# Binding the strands of an Aquimarina outer membrane protein

A row of beta strands poses two chemical problems for a binder. Its exposed backbone needs hydrogen-bond partners, and its side chains form a mixed surface of greasy, polar and charged groups. Here the strands belong to an outer membrane beta-barrel family protein from Aquimarina, and the binder is an 81-residue miniprotein.

Target sequence: MHAQQERPTDSLGPRVTTSGAKYTDDSSHDFNANFEVNYRVNSNLFFQIRGYRDKNASQDLFGGSFFAKKYVTKRFYMYSGLSAEFMGGVFPDESISVKLSQFNMANGMGYDLNKNFTIEVENLINVKQNFGGFSNQNDFSVRGKFKF

Starting binder: MSLRAAFSPTQILSRADARRLIRELIEEMLEIARGQGSSEEELRRAYREAERFLNAYLPPDGDPDEPIRVREHIYLERPAN

The structures are all modeled, so every effect on binding is a prediction rather than a measurement.

In the starting model, two binder helices lie across target residues including M109, Y111 and F140, while the binder's second strand pairs with the target backbone from F140 to F146. Each step makes one change to the baseline, the best binder so far.

Step 1. Problem: What does P79Y, at the end of the binder's pairing strand, do? Solution: Predicted binding is essentially unchanged. Proline only grazes target F148, whereas tyrosine rests against target K147 and makes a backbone hydrogen bond with F148. The added contacts bring no clear benefit, and the baseline keeps proline.

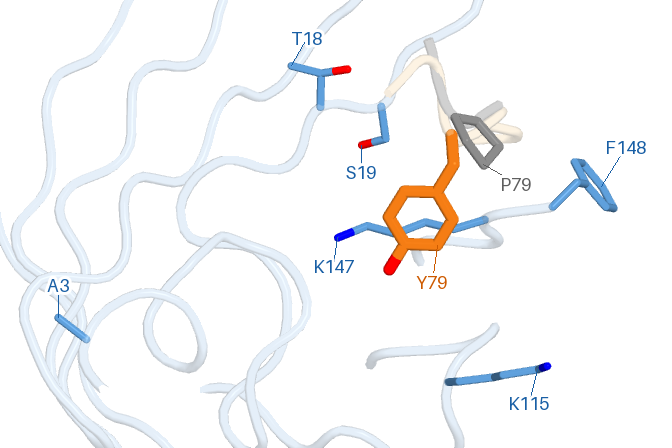
P79Y, with the old side chain gray, the new one orange and target residues, including K147 and F148, blue. Each close-up shows one of several predicted models, with close polar atoms joined by dashes; the discussion ignores those that don't recur across predictions.

Step 2. Problem: How does F53L, in the binder's second helix, fare? Solution: It is predicted to weaken binding greatly. Phenylalanine lies across target M78, N107, G108, M109, N123 and F140, and its ring plausibly fills the space above the glycine, which has no side chain. The leucine variant cannot be placed reliably on the target, so its contacts are unknown. F53 stays.

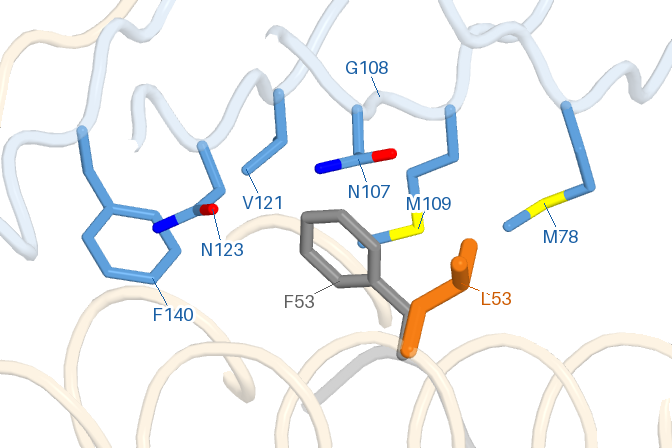
F53L laid onto the baseline pose, near target M78, G108, M109 and F140.

Step 3. Problem: What follows from I74M in the pairing strand? Solution: Predicted affinity stays about level. Isoleucine just brushes target G144, while the longer methionine settles against G144 and F146, and binder Y75 gains contact with target N34. The cost of ordering a flexible side chain may offset the extra packing. The change is not kept.

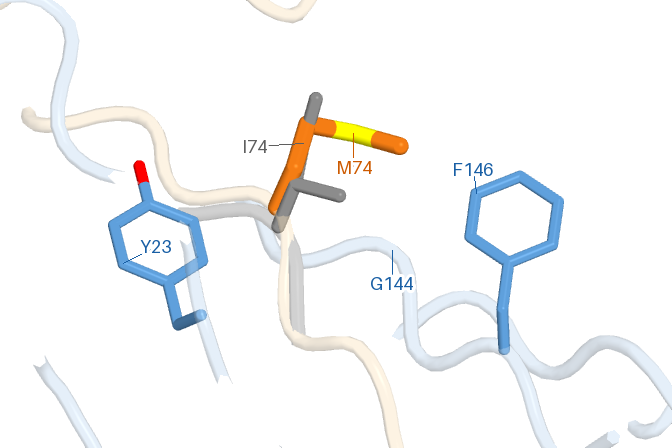
I74M beside target Y23, G144 and F146.

Step 4. Problem: How does R78V, farther along that strand, affect binding? Solution: The variant is an equally good predicted binder, more or less. Arginine has only a glancing contact with target F148, and valine makes no lasting contact, so there seems to be little to lose or gain. The baseline retains R78.

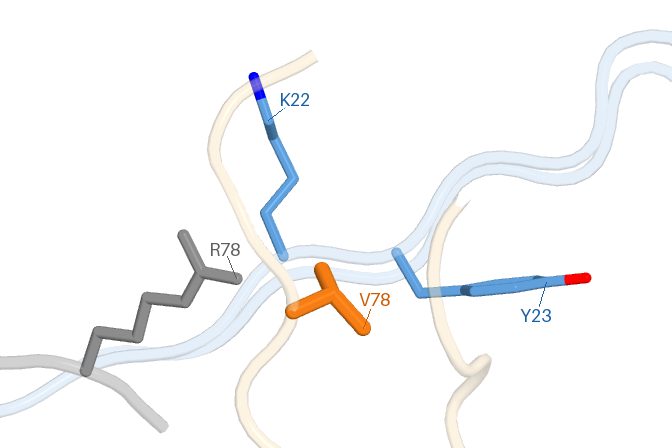
R78V near target K22 and Y23, with the old binder laid onto the new pose.

Step 5. Problem: What happens with L3K, in the loop at the binder's amino terminus? Solution: Predicted binding is about the same. Leucine skims target Y23, and lysine finds no steady partner. This position probably lies too far toward the margin for its charge to matter, and the starting design remains the baseline.

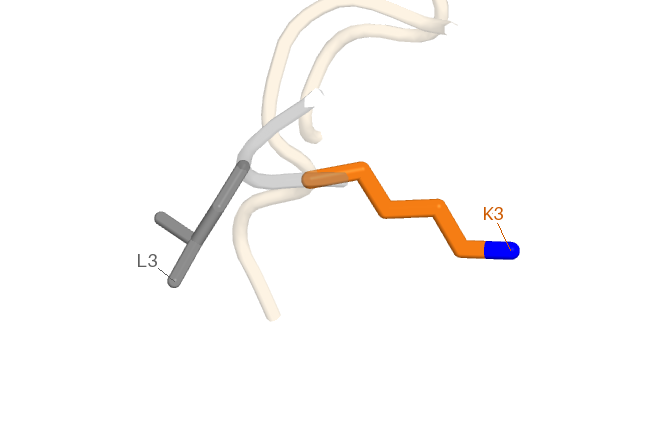
L3K, with the old binder laid onto the new pose and no target residue close enough to draw.

Step 6. Problem: What is the effect of Y75L in the pairing strand? Solution: Predicted affinity increases. Tyrosine leans on target R143 and K145. Leucine gives up K145 but keeps R143 and the backbone hydrogen bonds to target G144 and F146, while binder E77 gains contact with target G20. The smaller side chain may let the strand settle better, though the contacts offer no clear explanation. Y75L enters the baseline.

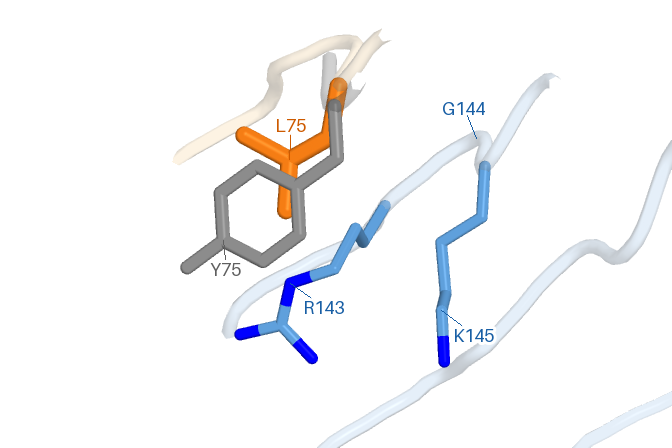
Y75L beside target R143, G144 and K145.

Step 7. Problem: How does this baseline respond to F53Q in the second helix? Solution: The variant is predicted to bind far more weakly. The ring covers the target patch around G108 and M109, now including V121. Glutamine offers a flexible, polar amide that is probably a poor substitute for that flat surface, although no dependable bound model emerges to show it. The change is discarded.

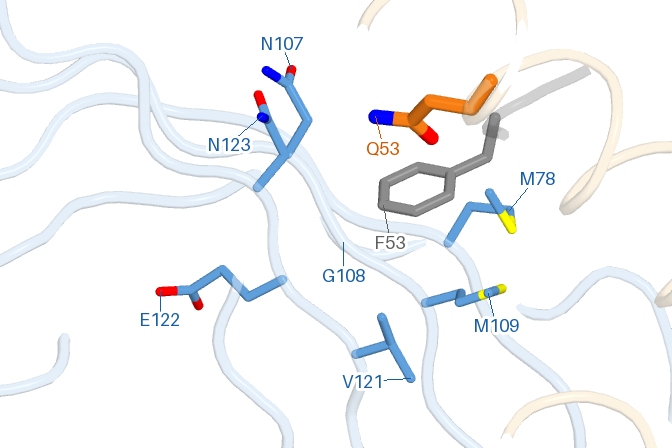
F53Q laid onto the baseline pose, near target N107, G108, M109, V121 and N123.

Step 8. Problem: What does F53L do with binder L75 in place? Solution: Predicted binding is sharply reduced. Phenylalanine spans the target from M78 to F140, whereas the leucine variant again has no trustworthy placement. Since leucine is also hydrophobic, greasiness alone appears insufficient here. The baseline keeps its ring.

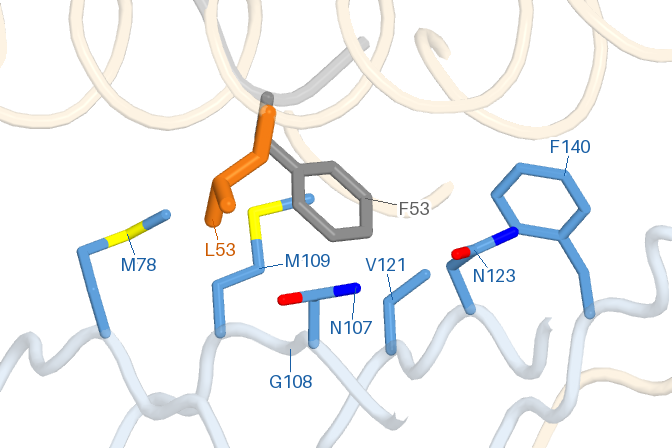
F53L laid onto the baseline pose, among target M78, G108, V121 and F140.

Step 9. Problem: What comes of H73E, in the middle of the pairing strand? Solution: It is predicted to strengthen binding. Histidine lies against target R143 and hydrogen-bonds to it. Glutamate keeps the packing and forms a salt bridge, with the backbone bonds to target V142 and G144 intact. A full negative charge probably suits the positive arginine better than a mostly neutral histidine does. H73E is carried forward alongside Y75L.

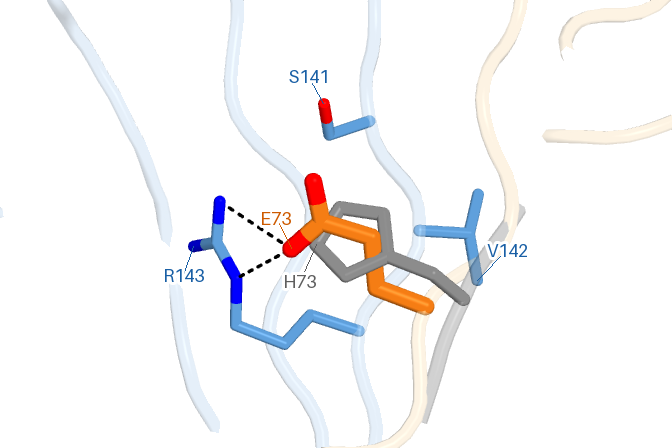
H73E beside target S141, V142 and R143.

Step 10. Problem: How does E73M fare at the same binder position? Solution: Predicted affinity decreases. Methionine still lies along target R143 and preserves the strand pairing, but it cannot form the salt bridge. Binder A80 also loses its packing and backbone hydrogen bond with target T18. The missing charge is a likely cause, though the distant loss may contribute. E73 stays.

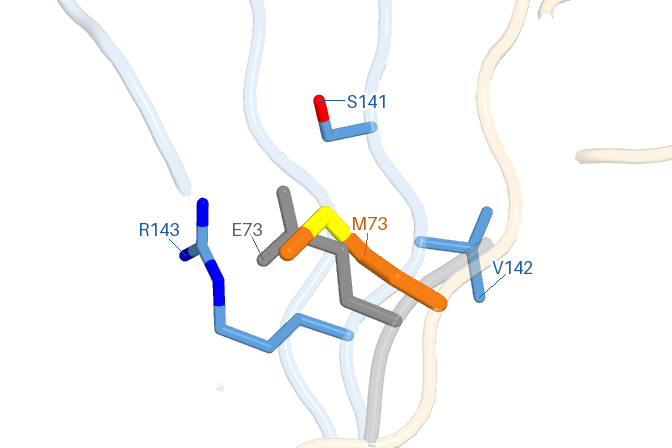
E73M next to target S141, V142 and R143.

Step 11. Problem: And what does E73T do there? Solution: It gives a poorer predicted binder. Threonine generally suits beta strands, and the backbone bonds to target V142 and G144 persist, but both the packing and the salt bridge with target R143 disappear. Taken with histidine and methionine, this points to charge pairing as the advantage of glutamate, which the baseline retains.

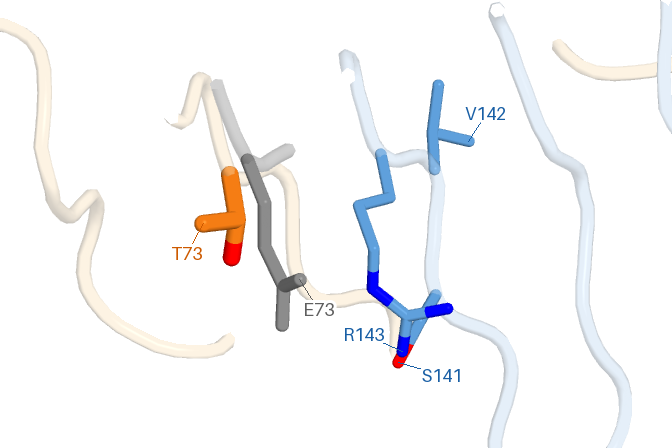
E73T with target S141, V142 and R143.

Step 12. Problem: What follows from M29L in the binder's first helix? Solution: Predicted binding is practically unchanged. Methionine and leucine both nestle against target Y111 and I119, which suggests that this hydrophobic patch accepts either shape of medium-sized nonpolar side chain. M29 remains.

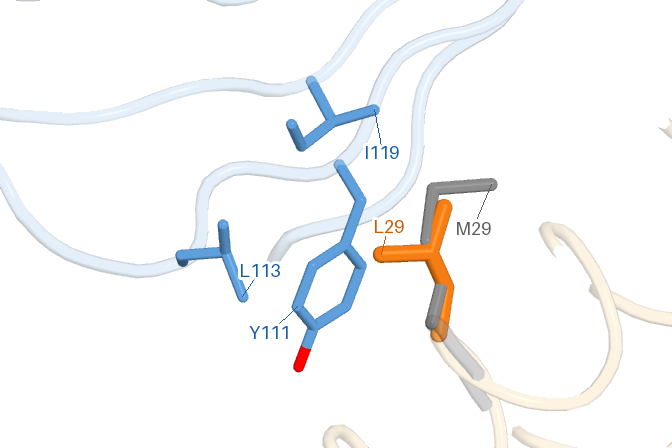
M29L beside target Y111, L113 and I119.

Step 13. Problem: How does A46V, in the second helix, affect binding? Solution: Predicted affinity holds roughly steady. Both side chains touch target F76. Elsewhere, binder M29 trades target I119 for F76, binder F53 loses target N123, and binder R69 gains contact with target N138 and a backbone bond with D139. The added bulk seems to redistribute contacts without net benefit, so alanine stays.

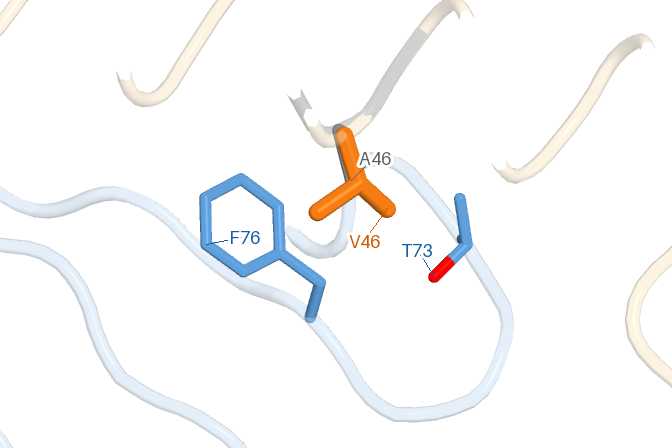
A46V beside target T73 and F76.

Step 14. Problem: What is the effect of A80S in the binder's tail? Solution: The variant is predicted to bind about as tightly as the baseline. Either residue sits against target T18 and shares a backbone hydrogen bond with it. The serine hydroxyl finds no new partner on the target, and the change is not adopted.

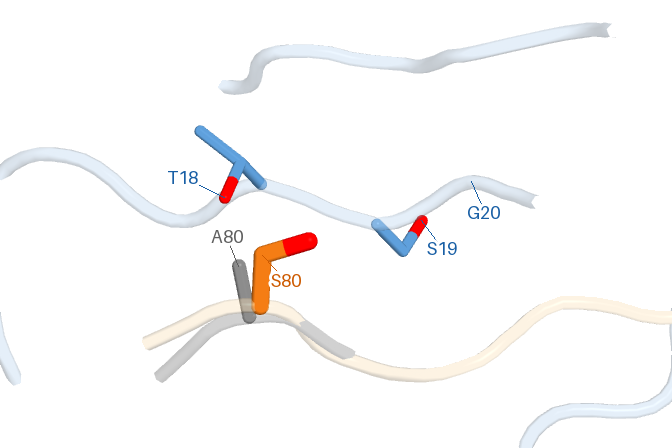
A80S beside target T18, S19 and G20.

Step 15. Problem: What happens with E77M in the pairing strand? Solution: Predicted binding is much the same. Glutamate hydrogen-bonds to target S19 and touches G20, but sits near the like charge of target E36. Methionine contacts target S19, G20, N34, E36 and K147, and keeps the backbone bonds to F146 and F148. Added packing and relief from repulsion may be balanced by the lost hydrogen bond. E77 stays.

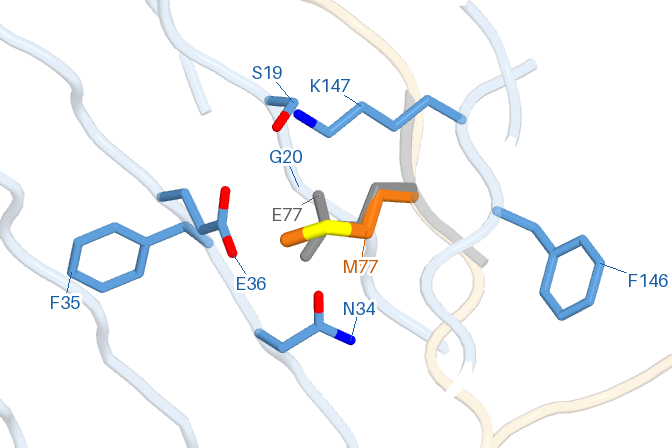
E77M among target S19, G20, N34, E36 and K147.

Step 16. Problem: How does the baseline respond to F53Y in the second helix? Solution: Predicted affinity is roughly unchanged. Tyrosine still covers target M78, N107, G108, M109 and F140. It loses packing with target V121 and N123 but hydrogen-bonds to the N107 and N123 backbones and the N123 side chain. The ring appears to preserve the fit, with the new bonds perhaps just repaying the cost of burying a hydroxyl. F53 is retained.

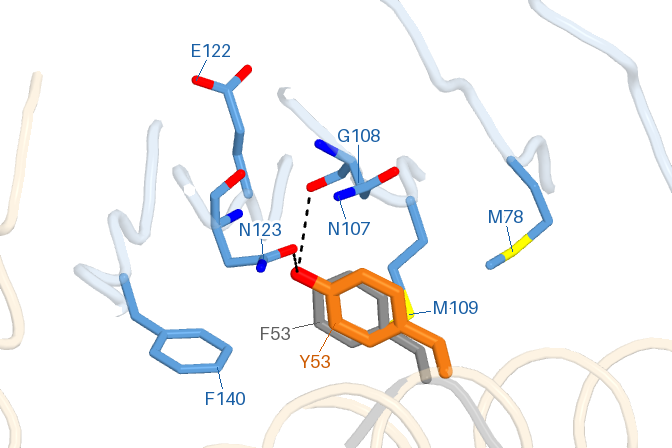
F53Y among target M78, N107, G108, M109, N123 and F140.

Step 17. Problem: What does F53L do in a binder carrying both E73 and L75? Solution: It yields a far poorer predicted binder. This time a bound model is available, in which leucine touches target F76, M109 and V121 but loses the ring's contacts with M78, N107, G108, N123 and F140. Binder Y57 now reaches target G108, and binder I22 reaches target V142. These shifts apparently cannot replace the ring's broad coverage, and the change is dropped.

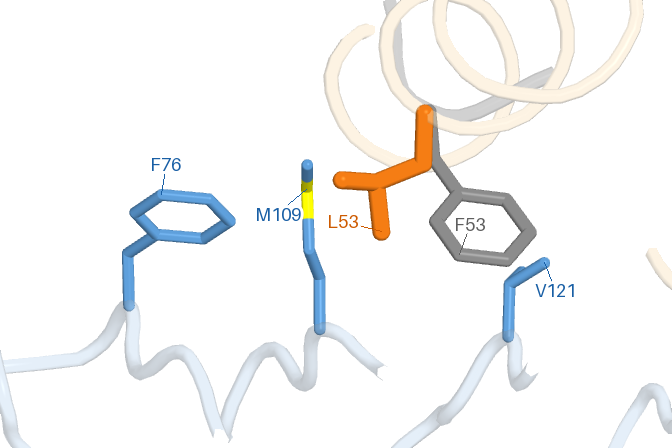
F53L near target F76, M109 and V121, with the old binder laid onto the new pose.

The best design overall carries Y75L and H73E. It is predicted to bind far more tightly than the starting binder, and its interface is modeled with confidence.

Final binder: MSLRAAFSPTQILSRADARRLIRELIEEMLEIARGQGSSEEELRRAYREAERFLNAYLPPDGDPDEPIRVREEILLERPAN

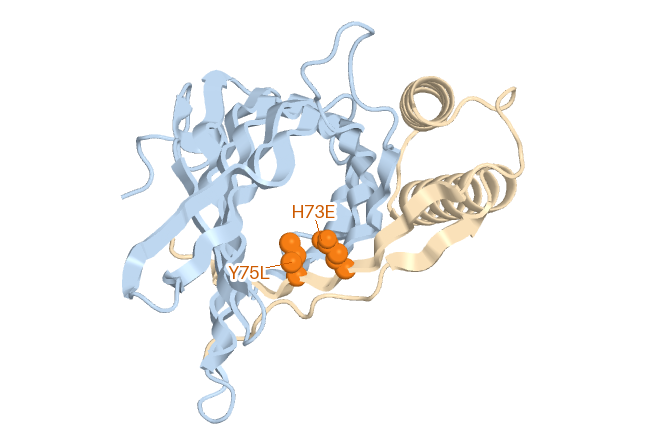
The final complex, with the target pale blue, the binder pale orange and the side chains from H73E and Y75L as orange spheres.

The predictions favor a binder that pairs a strand with the target's backbone and covers the neighboring face with helices. Binder residues 69, 71, 73, 75 and 77 form a ladder of backbone hydrogen bonds from target F140 to F148. Along it, position 73 does best with a negative side chain opposite target R143, position 75 prefers leucine to tyrosine, and binder R69 forms a second salt bridge, with target D139.

On the helices, the models call for an aromatic ring at position 53, either phenylalanine or tyrosine, over target G108 and M109. Binder I22, L25, I26, M29 and Y57 extend the packing, though of these only position 29 is varied, and it accepts leucine too. The changes to avoid are leucine or glutamine at 53 and loss of the charge at 73. Extra contacts at 74, 77 or 79 do not by themselves raise predicted affinity.